The binder covered a face of a DUF6894 domain-containing protein from Bradyrhizobium where a helix lies beside strands and loops. That surface combines a hydrophobic patch of isoleucine, methionine and tryptophan with acidic and other polar residues.

Target sequence: MPRYFFHISDSSSLDDAGTELPDIAAARAEAVQMSGQIIKQGSMGNLWKDIPWEMKVTDGPLPHGRTLFVLRFTALQSEPPS

Starting binder, a nanobody (VHH): QVQLQESGGGLVQPGGSLRLSCAASGDLSIIYRMGWYRQAPGHQRELVAVKTMTGTTNYTESVKGRFTISRDNARKMVYLQMNSLKPEDTAVYYCNAQDFRFDDGRLYRYNYWGQGTQVTVSS

Predicted structure:
């Protein structure tokens, strides 16, 4: 079963363990679920003040693994015209 | 301060069963992976079983079908049911938790480890 590595944009937070999942569709679902929980629980009020972050998913530990996909998270708020 | 406390280790005959428990306490936010590693003398620490917050489980090959990991996210607990124990399973078993936390506006991954619990399977 393939092993997928879920890295957060800070290089000090590299995933060296990985998770075995049946295919890339499962890896995408895992990444979305992880990111959703991070947004829900860890950044209440902080998403609007926090540095944009991303989740990079690779097929091996960095630096050797290849990037399969990236999820990027940011929040933008438009100011109304004064 | 984060603490992981294992329990349930001990001495057991081949073919026997044990159930390990681990409780996480302290300032944990988003525990993505929670699970068990083991280390036998003269070997590196190896993964035994892990369960992610999404319910995905992974086992090392030598324990598949014999060990079952379960997790209570609300209580920050992880369990390992170990059946059909073999002398080769003798090791110190460590609880591990991977936590994601925003600190000063940045997202960090933290790894926490327990002190370990001895499992001995006598021949």
């Amino acid at each position: 079963m393939p092993r997928y590595f879920f890295h957060i944009s800070d290089s000090s937070s590299l995933d060296d363990a990985g998770t075995e999942l049946p295919d890339i569709a499962a890896a995408r679902a895992e990444a979305v679920q992880m990111s959703g929980q991070i947004i829900k629980q860890g950044s209440m009020g902080n998403l609007w003040k926090d540095i944009p972050w991303e989740m990079k998913v690779t097929d091996g530990p960095l630096p050797h693994g290849r990037t399969l996909f990236v999820l990027r998270f940011t929040a933008l708020q438009s100011e109304p015209p004064s | 301060q984060v603490q992981l406390q294992e329990s349930g280790g001990g001495l057991v005959q081949p073919g026997g069963s044990l159930r390990l428990s681990c409780a996480a306490s302290g300032d944990l936010s988003i525990i993505y992976r929670m699970g068990w590693y083991r280390q036998a003398p003269g070997h590196q620490r190896e993964l035994v079983a892990v369960k992610t917050m999404t319910g995905t489980t992974n086992y090392t090959e030598s324990v598949k079908g014999r060990f079952t990991i379960s997790r209570d996210n609300a209580r920050k607990m992880v369990y390992l049911q170990m059946n059909s124990l073999k002398p080769e399973d003798t090791a110190v078993y460590y609880c591990n938790a991977q936590d994601f936390r925003f600190d000063d506006g940045r997202l960090y991954r933290y790894n926490y480890w327990g002190q370990g619990t001895q499992v001995t399977v006598s021949s």

All structures and binding outcomes here were predicted by computer, and none was measured. Residues are numbered sequentially along each chain, not by an antibody scheme. Every mutation lay in one of the nanobody's three binding loops, CDR1 to CDR3. Each variant was made from and compared with the working design, the best one so far, and its mutations were discarded unless described as kept.

F102L changed a CDR3 phenylalanine that rested against the target's Ile38, Gly42 and Ser43. Predicted affinity decreased. The leucine only grazed target Gly42, suggesting that a hydrophobic side chain here also needed the reach and breadth of a ring.

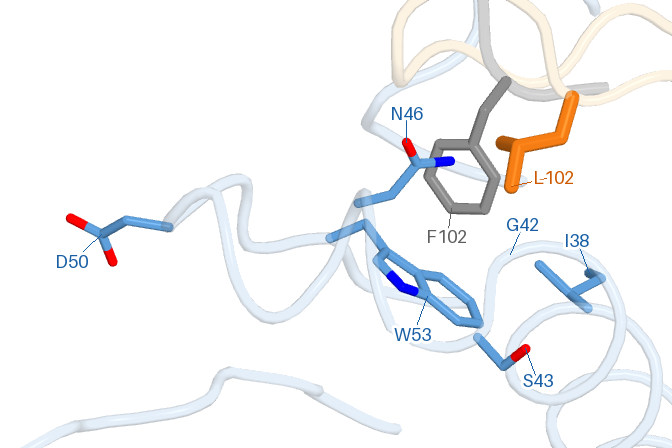
F102L near target Ile38, Gly42 and Ser43, with the old side chain gray, the new one orange and target residues blue. These views use one predicted model apiece and draw its polar contacts as dashes; the description keeps to bonds found in a majority of the models.

Y32P replaced a CDR1 tyrosine that hydrogen-bonded to target Glu30 and lay against both Glu30 and Met34 on the helix. The mutation was predicted to weaken binding greatly, and the nanobody could not be placed reliably. Proline has neither an aromatic ring nor a hydroxyl, and its constrained backbone may also have distorted the loop.

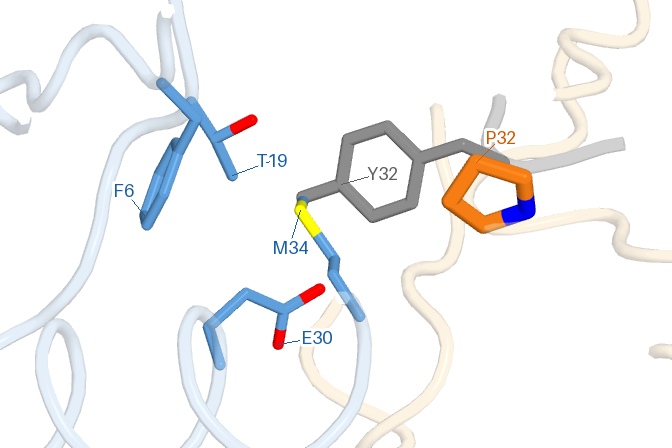
Y32P beside target Glu30 and Met34.

R33T/T54K altered two polar contacts. In CDR1, Arg33 formed a salt bridge with target Asp15 and hydrogen bonds to Thr19 and the Gly18 backbone. In CDR2, Thr54 hydrogen-bonded to target Glu30 and touched Gln33. Predicted affinity fell sharply, leaving no dependable model of the complex. Lysine near a glutamate can look attractive, but it need not reproduce a short threonine's geometry. Either mutation could have been responsible.

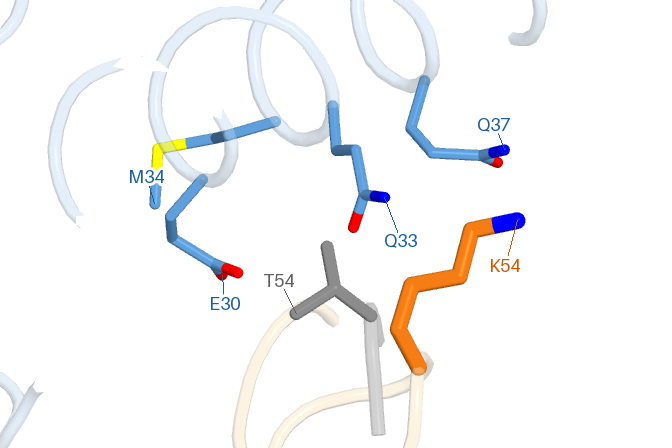
T54K near target Glu30 and Gln33.

Y32H/G105Y changed the tyrosine on target Glu30 and Met34, along with a CDR3 glycine that had no consistent partner. The pair was predicted to weaken binding. His32 still touched target Met34 but lost Glu30, while Tyr105 met target Asn46 and Lys49, and binder Phe102 also reached Asn46. The added contacts may not have made up for the lost hydrogen bond.

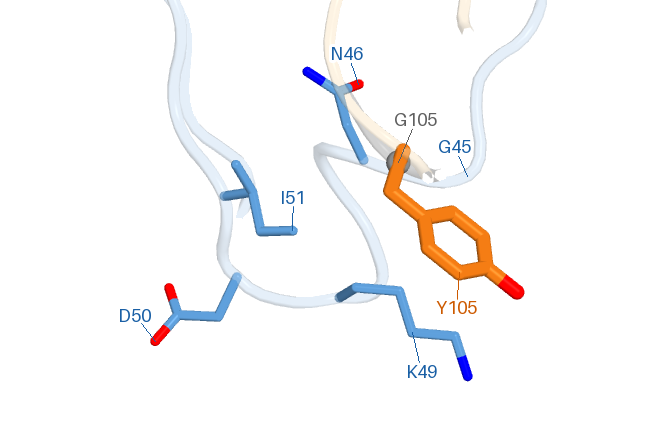
G105Y beside target Asn46 and Lys49.

I30S put serine in place of a CDR1 isoleucine that leaned on target Ile38 and Gln41. A large decrease in predicted affinity followed, and the binding arrangement became uncertain. A small polar side chain probably could not cover this stretch of helix as isoleucine had.

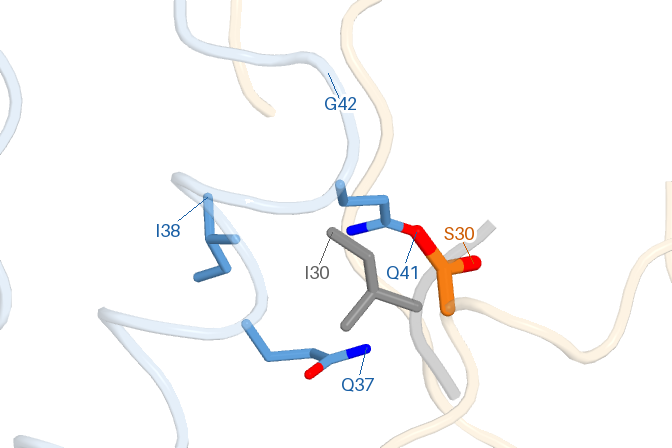
I30S next to target Ile38 and Gln41.

R109N shortened a CDR3 arginine that hydrogen-bonded to the backbone of target Phe6 and Ser13 and lay along Ser13 and Asp15. This was predicted to weaken binding. Asn109 made only a backbone hydrogen bond with target Ser13. Elsewhere, binder Arg33 lost its bond to target Gly18, although Phe102 gained contact with target Asn46. Asparagine was probably too short to span the site.

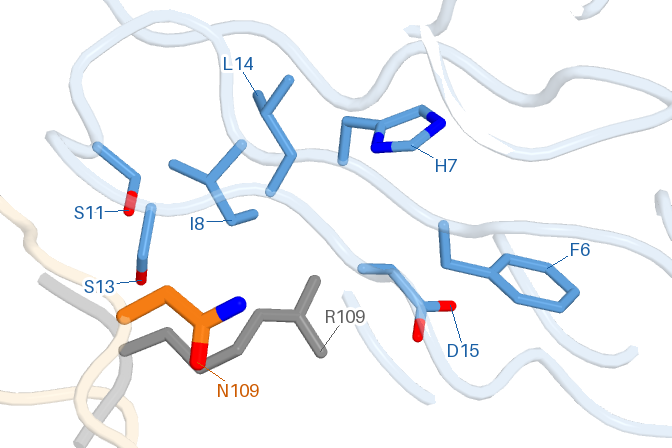
R109N among target Phe6, Ser13 and Asp15.

R33L/Y108F replaced the arginine engaging target Asp15, Gly18 and Thr19, and a CDR3 tyrosine that brushed target Asp10, Ser12 and Ser13. Predicted affinity decreased. The nanobody shifted, with Leu33 scarcely reaching target Thr19 and Phe108 resting on target Ser12. CDR2 gained packing against the helix, but binder Tyr32 and Asn58 lost their respective hydrogen bonds to target Glu30 and Glu20. Arg33 may have helped orient the binder, though this pair did not isolate its role.

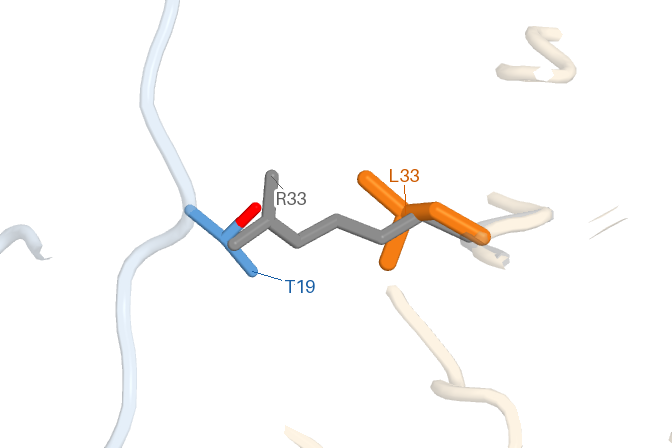
R33L near target Thr19, with the old binder laid onto the new pose.

L107I moved the branch point of a CDR3 side chain nestled against target Ile8, Ile38 and Trp53. The swap was predicted to weaken binding. Of those partners, Ile107 kept only Ile8. It added a backbone hydrogen bond with target Ser11, while binder Arg106 lost its salt bridge to target Asp10. Those losses may have outweighed the new bond in this design.

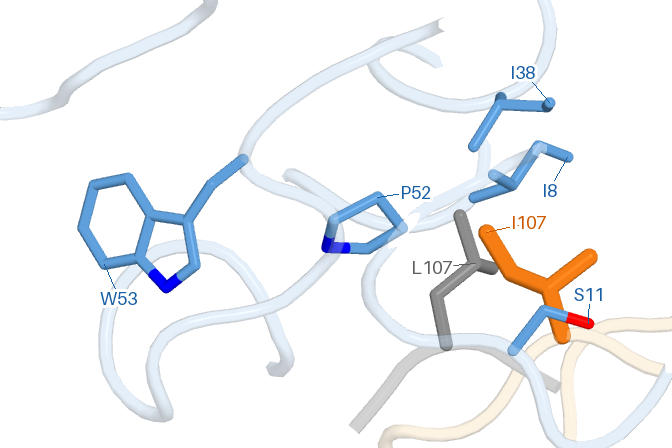
L107I among target Ile8, Ser11, Ile38 and Trp53.

Y32M/F102V exchanged two aromatic residues, the tyrosine on target Glu30 and Met34 and the phenylalanine on target Ile38, Gly42 and Ser43. Predicted affinity dropped steeply, and no trustworthy complex emerged. This fitted the earlier hints that both rings mattered, without showing which mattered more.

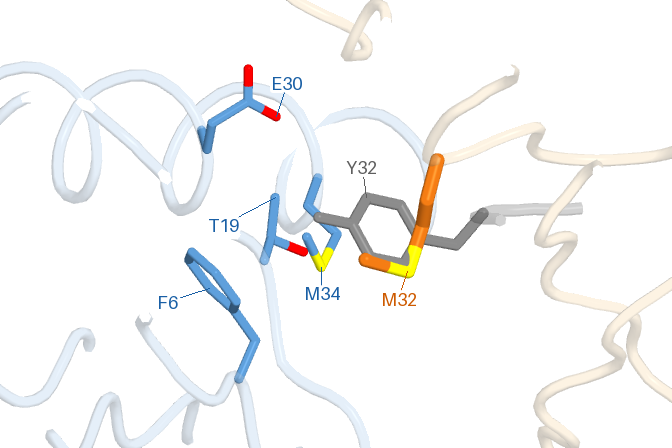
Y32M beside target Glu30 and Met34.

M53H changed a CDR2 methionine that lay against Gln37 on the target helix. It was predicted to weaken binding substantially. Yet His53 kept that packing and added a hydrogen bond to the same glutamine, so the contacts did not explain the result.

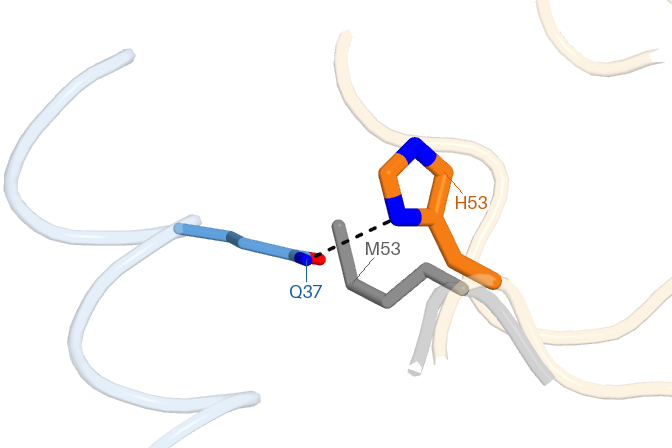
M53H next to target Gln37.

Y32R/G105L placed arginine where tyrosine had met target Glu30 and Met34, and leucine at the glycine with no regular contact. The decrease in predicted affinity was large, and the nanobody's placement was unresolved. A complementary charge may have been no substitute for tyrosine's shape, or leucine may have strained CDR3.

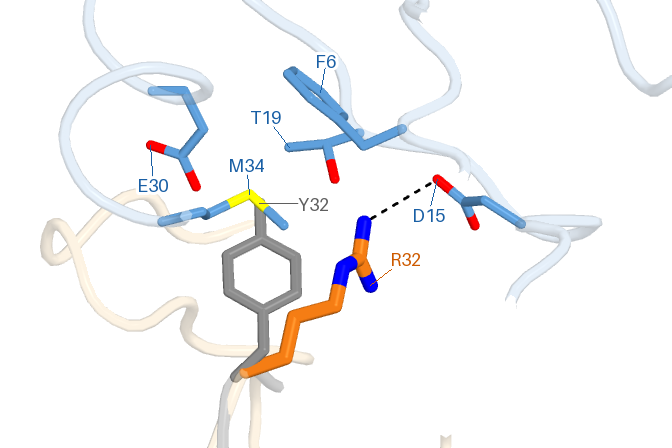
Y32R near target Asp15, Glu30 and Met34.

M53S substituted serine for the methionine resting on target Gln37. Predicted affinity increased, and this variant became the working design. Ser53 engaged Gln37 through both backbone and side-chain hydrogen bonding, although binder Thr52 lost its bond to target Glu30. Since histidine had also hydrogen-bonded here, the benefit probably depended on serine's small size allowing a closer backbone approach.

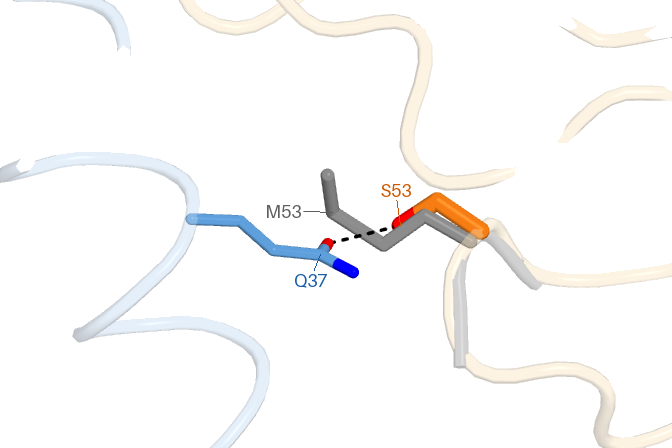
M53S next to target Gln37.

L107I was then made with Ser53 present, again replacing the leucine on target Ile8, Ile38 and Trp53. Predicted affinity was essentially unchanged, so leucine stayed. This time Ile107 retained target Trp53 as well as Ile8 and made backbone hydrogen bonds with target Ser12 and Ser13. The better-preserved packing may explain why the same mutation was tolerated in this background.

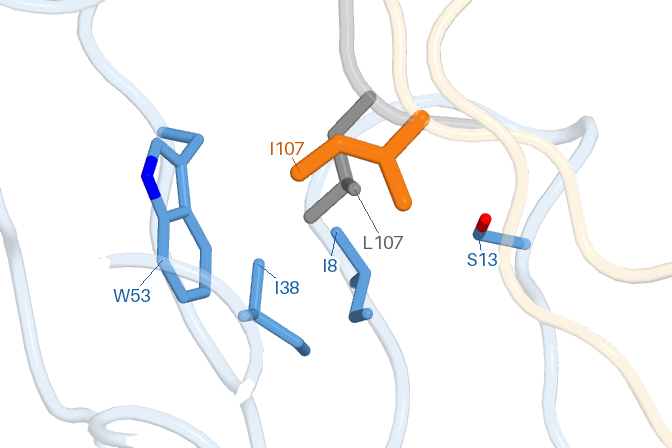
L107I among target Ile8, Ser13, Ile38 and Trp53.

S53G/Y108L changed the serine bonded to target Gln37 and the tyrosine skimming target Asp10, Ser12 and Ser13. Together they were predicted to weaken binding severely, with no reliable structure to inspect. Glycine removed a hydroxyl and may have loosened CDR2, but Tyr108 could also have been supporting the shape of CDR3.

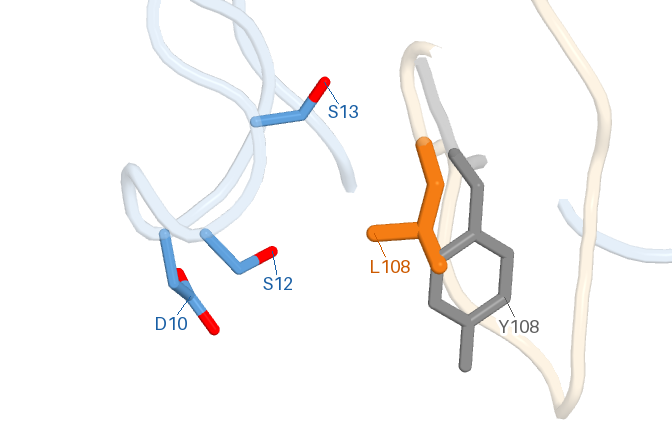
Y108L near target Asp10, Ser12 and Ser13.

S29F/R33H altered a CDR1 serine that lightly touched target Gln41, and the arginine held by target Asp15, Gly18 and Thr19. Predicted affinity decreased greatly, and the new contacts could not be assigned with confidence. Histidine, shorter and usually neutral, was unlikely to sustain the salt bridge. The phenylalanine's effect remained unknown.

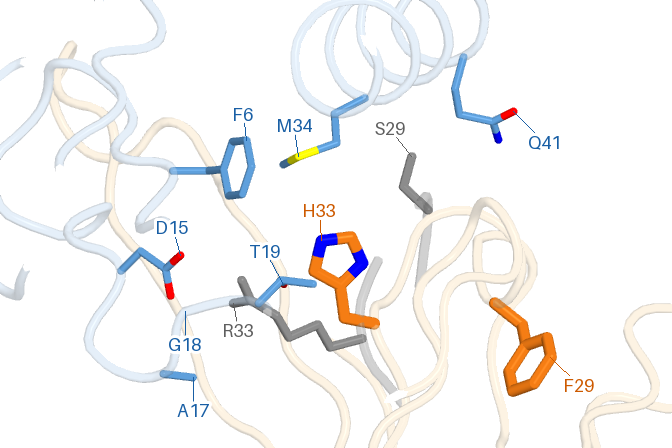
S29F/R33H laid onto the earlier design's pose, near target Asp15, Gly18, Thr19 and Gln41.

T56I/F102W replaced a CDR2 threonine that touched target Thr19 and Leu21 and hydrogen-bonded to Glu30, plus the phenylalanine now lying on target Ile38, Gly42 and Asn46. The variant was predicted to strengthen binding, and both mutations joined the working design. Ile56 kept the packing but gave up the hydrogen bond. Trp102 spread across target Ile38, Gln41, Gly42, Asn46, Leu47 and Trp53, and hydrogen-bonded to the Ile38 backbone. Binder Ser29 also gained a hydrogen bond to target Gln41, while binder Asp104 gained a backbone hydrogen bond with target Asn46 and a salt bridge to Lys49. Tryptophan's larger ring system and NH donor offered a plausible explanation, but neither mutation was tested alone.

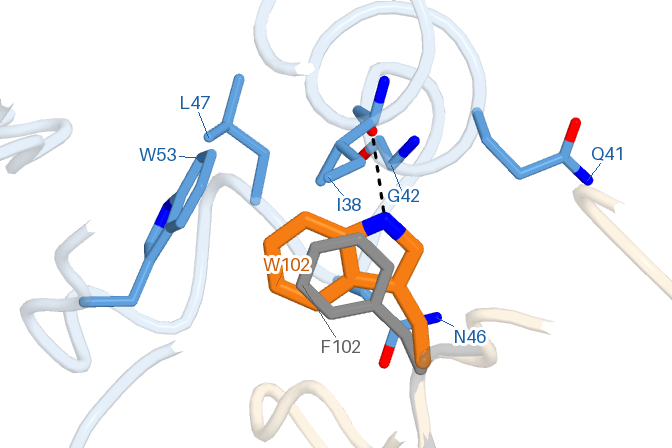
F102W among target Ile38, Gln41, Gly42, Asn46, Leu47 and Trp53.

S53T/I56L added a methyl group to the serine bonded to target Gln37 and reshaped the side chain on target Thr19 and Leu21. Predicted affinity fell a long way. Thr53 kept a hydrogen bond to Gln37 but lost the backbone one, while Leu56 retained its partners and also touched target Glu30. The methyl may have hindered a close approach, or leucine may have crowded the charged glutamate.

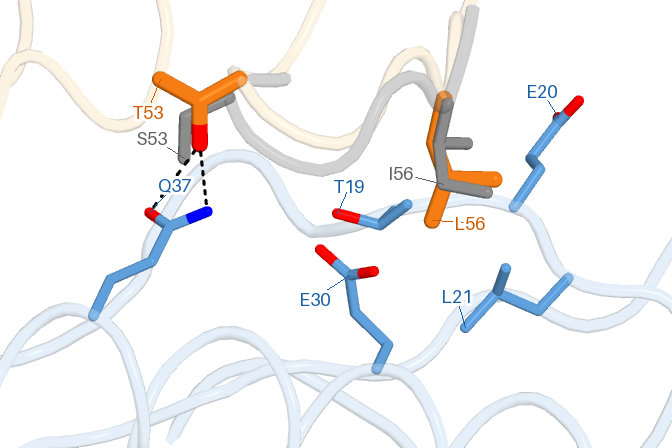
S53T/I56L near target Thr19, Leu21, Glu30 and Gln37.

R33H, now on its own, replaced the arginine bonded to target Asp15, Gly18 and Thr19. It was predicted to weaken binding drastically, and no convincing bound arrangement was found. The mutation was thus damaging without S29F, supporting the inference that this target loop called for arginine's length and charge.

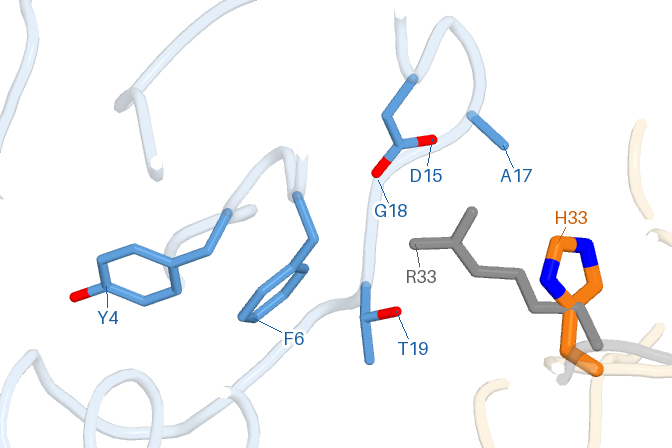
R33H laid onto the earlier design's pose, near target Asp15, Gly18 and Thr19.

Y32W/S53T enlarged both the tyrosine on target Glu30 and Met34 and the serine at target Gln37. Predicted affinity decreased. Trp32 preserved the packing without the hydrogen bond to Glu30, and Thr53 again lacked the backbone bond with Gln37. Either missing bond could have contributed.

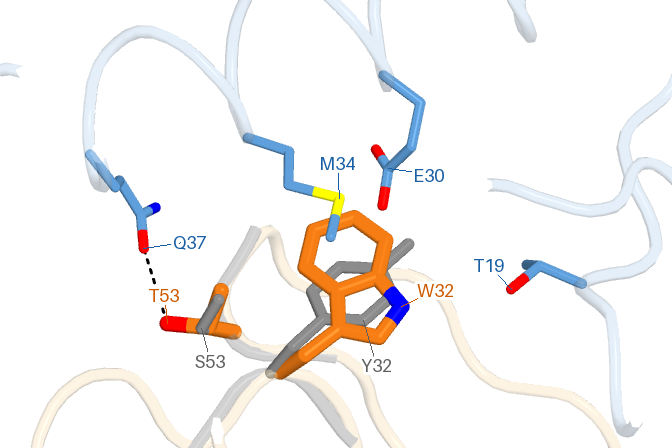
Y32W/S53T beside target Glu30, Met34 and Gln37.

The best design overall carried M53S/T56I/F102W. Its predicted affinity was far higher than the starting nanobody's, and its interface was modelled with confidence.

Final sequence: QVQLQESGGGLVQPGGSLRLSCAASGDLSIIYRMGWYRQAPGHQRELVAVKTSTGITNYTESVKGRFTISRDNARKMVYLQMNSLKPEDTAVYYCNAQDFRWDDGRLYRYNYWGQGTQVTVSS

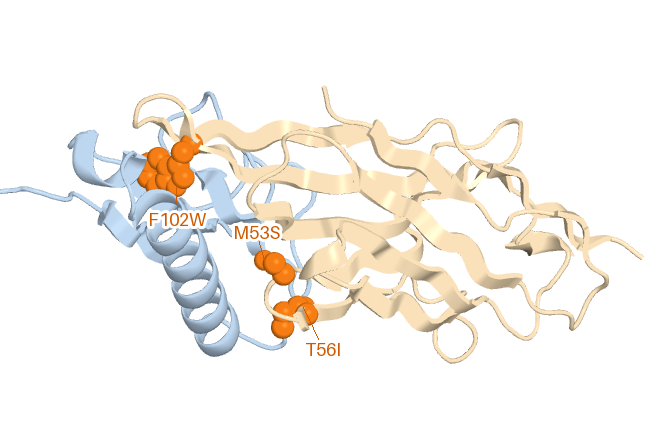
The final complex, with the target pale blue, the binder pale orange and the side chains changed by M53S/T56I/F102W as orange spheres.

Against this target, the predictions favored broad hydrophobic cover around target Ile38. The binder supplied it through Ile30, Phe100 (never varied), Leu107 and a large aromatic residue at 102, with tryptophan faring best when accompanied by Ile56 against target Thr19 and Leu21. They also favored closely matched polar partners: binder Tyr32 and Thr54 for target Glu30, a small serine at 53 for target Gln37, and long, positive arginines at 33 and 109 for target Asp15 and the nearby backbone. The predictions argued against shrinking binder residues 30, 102 or 109, replacing Tyr32 or Arg33, and placing histidine at 53. Glycine and threonine at 53 also looked unfavorable, though they appeared only alongside other mutations.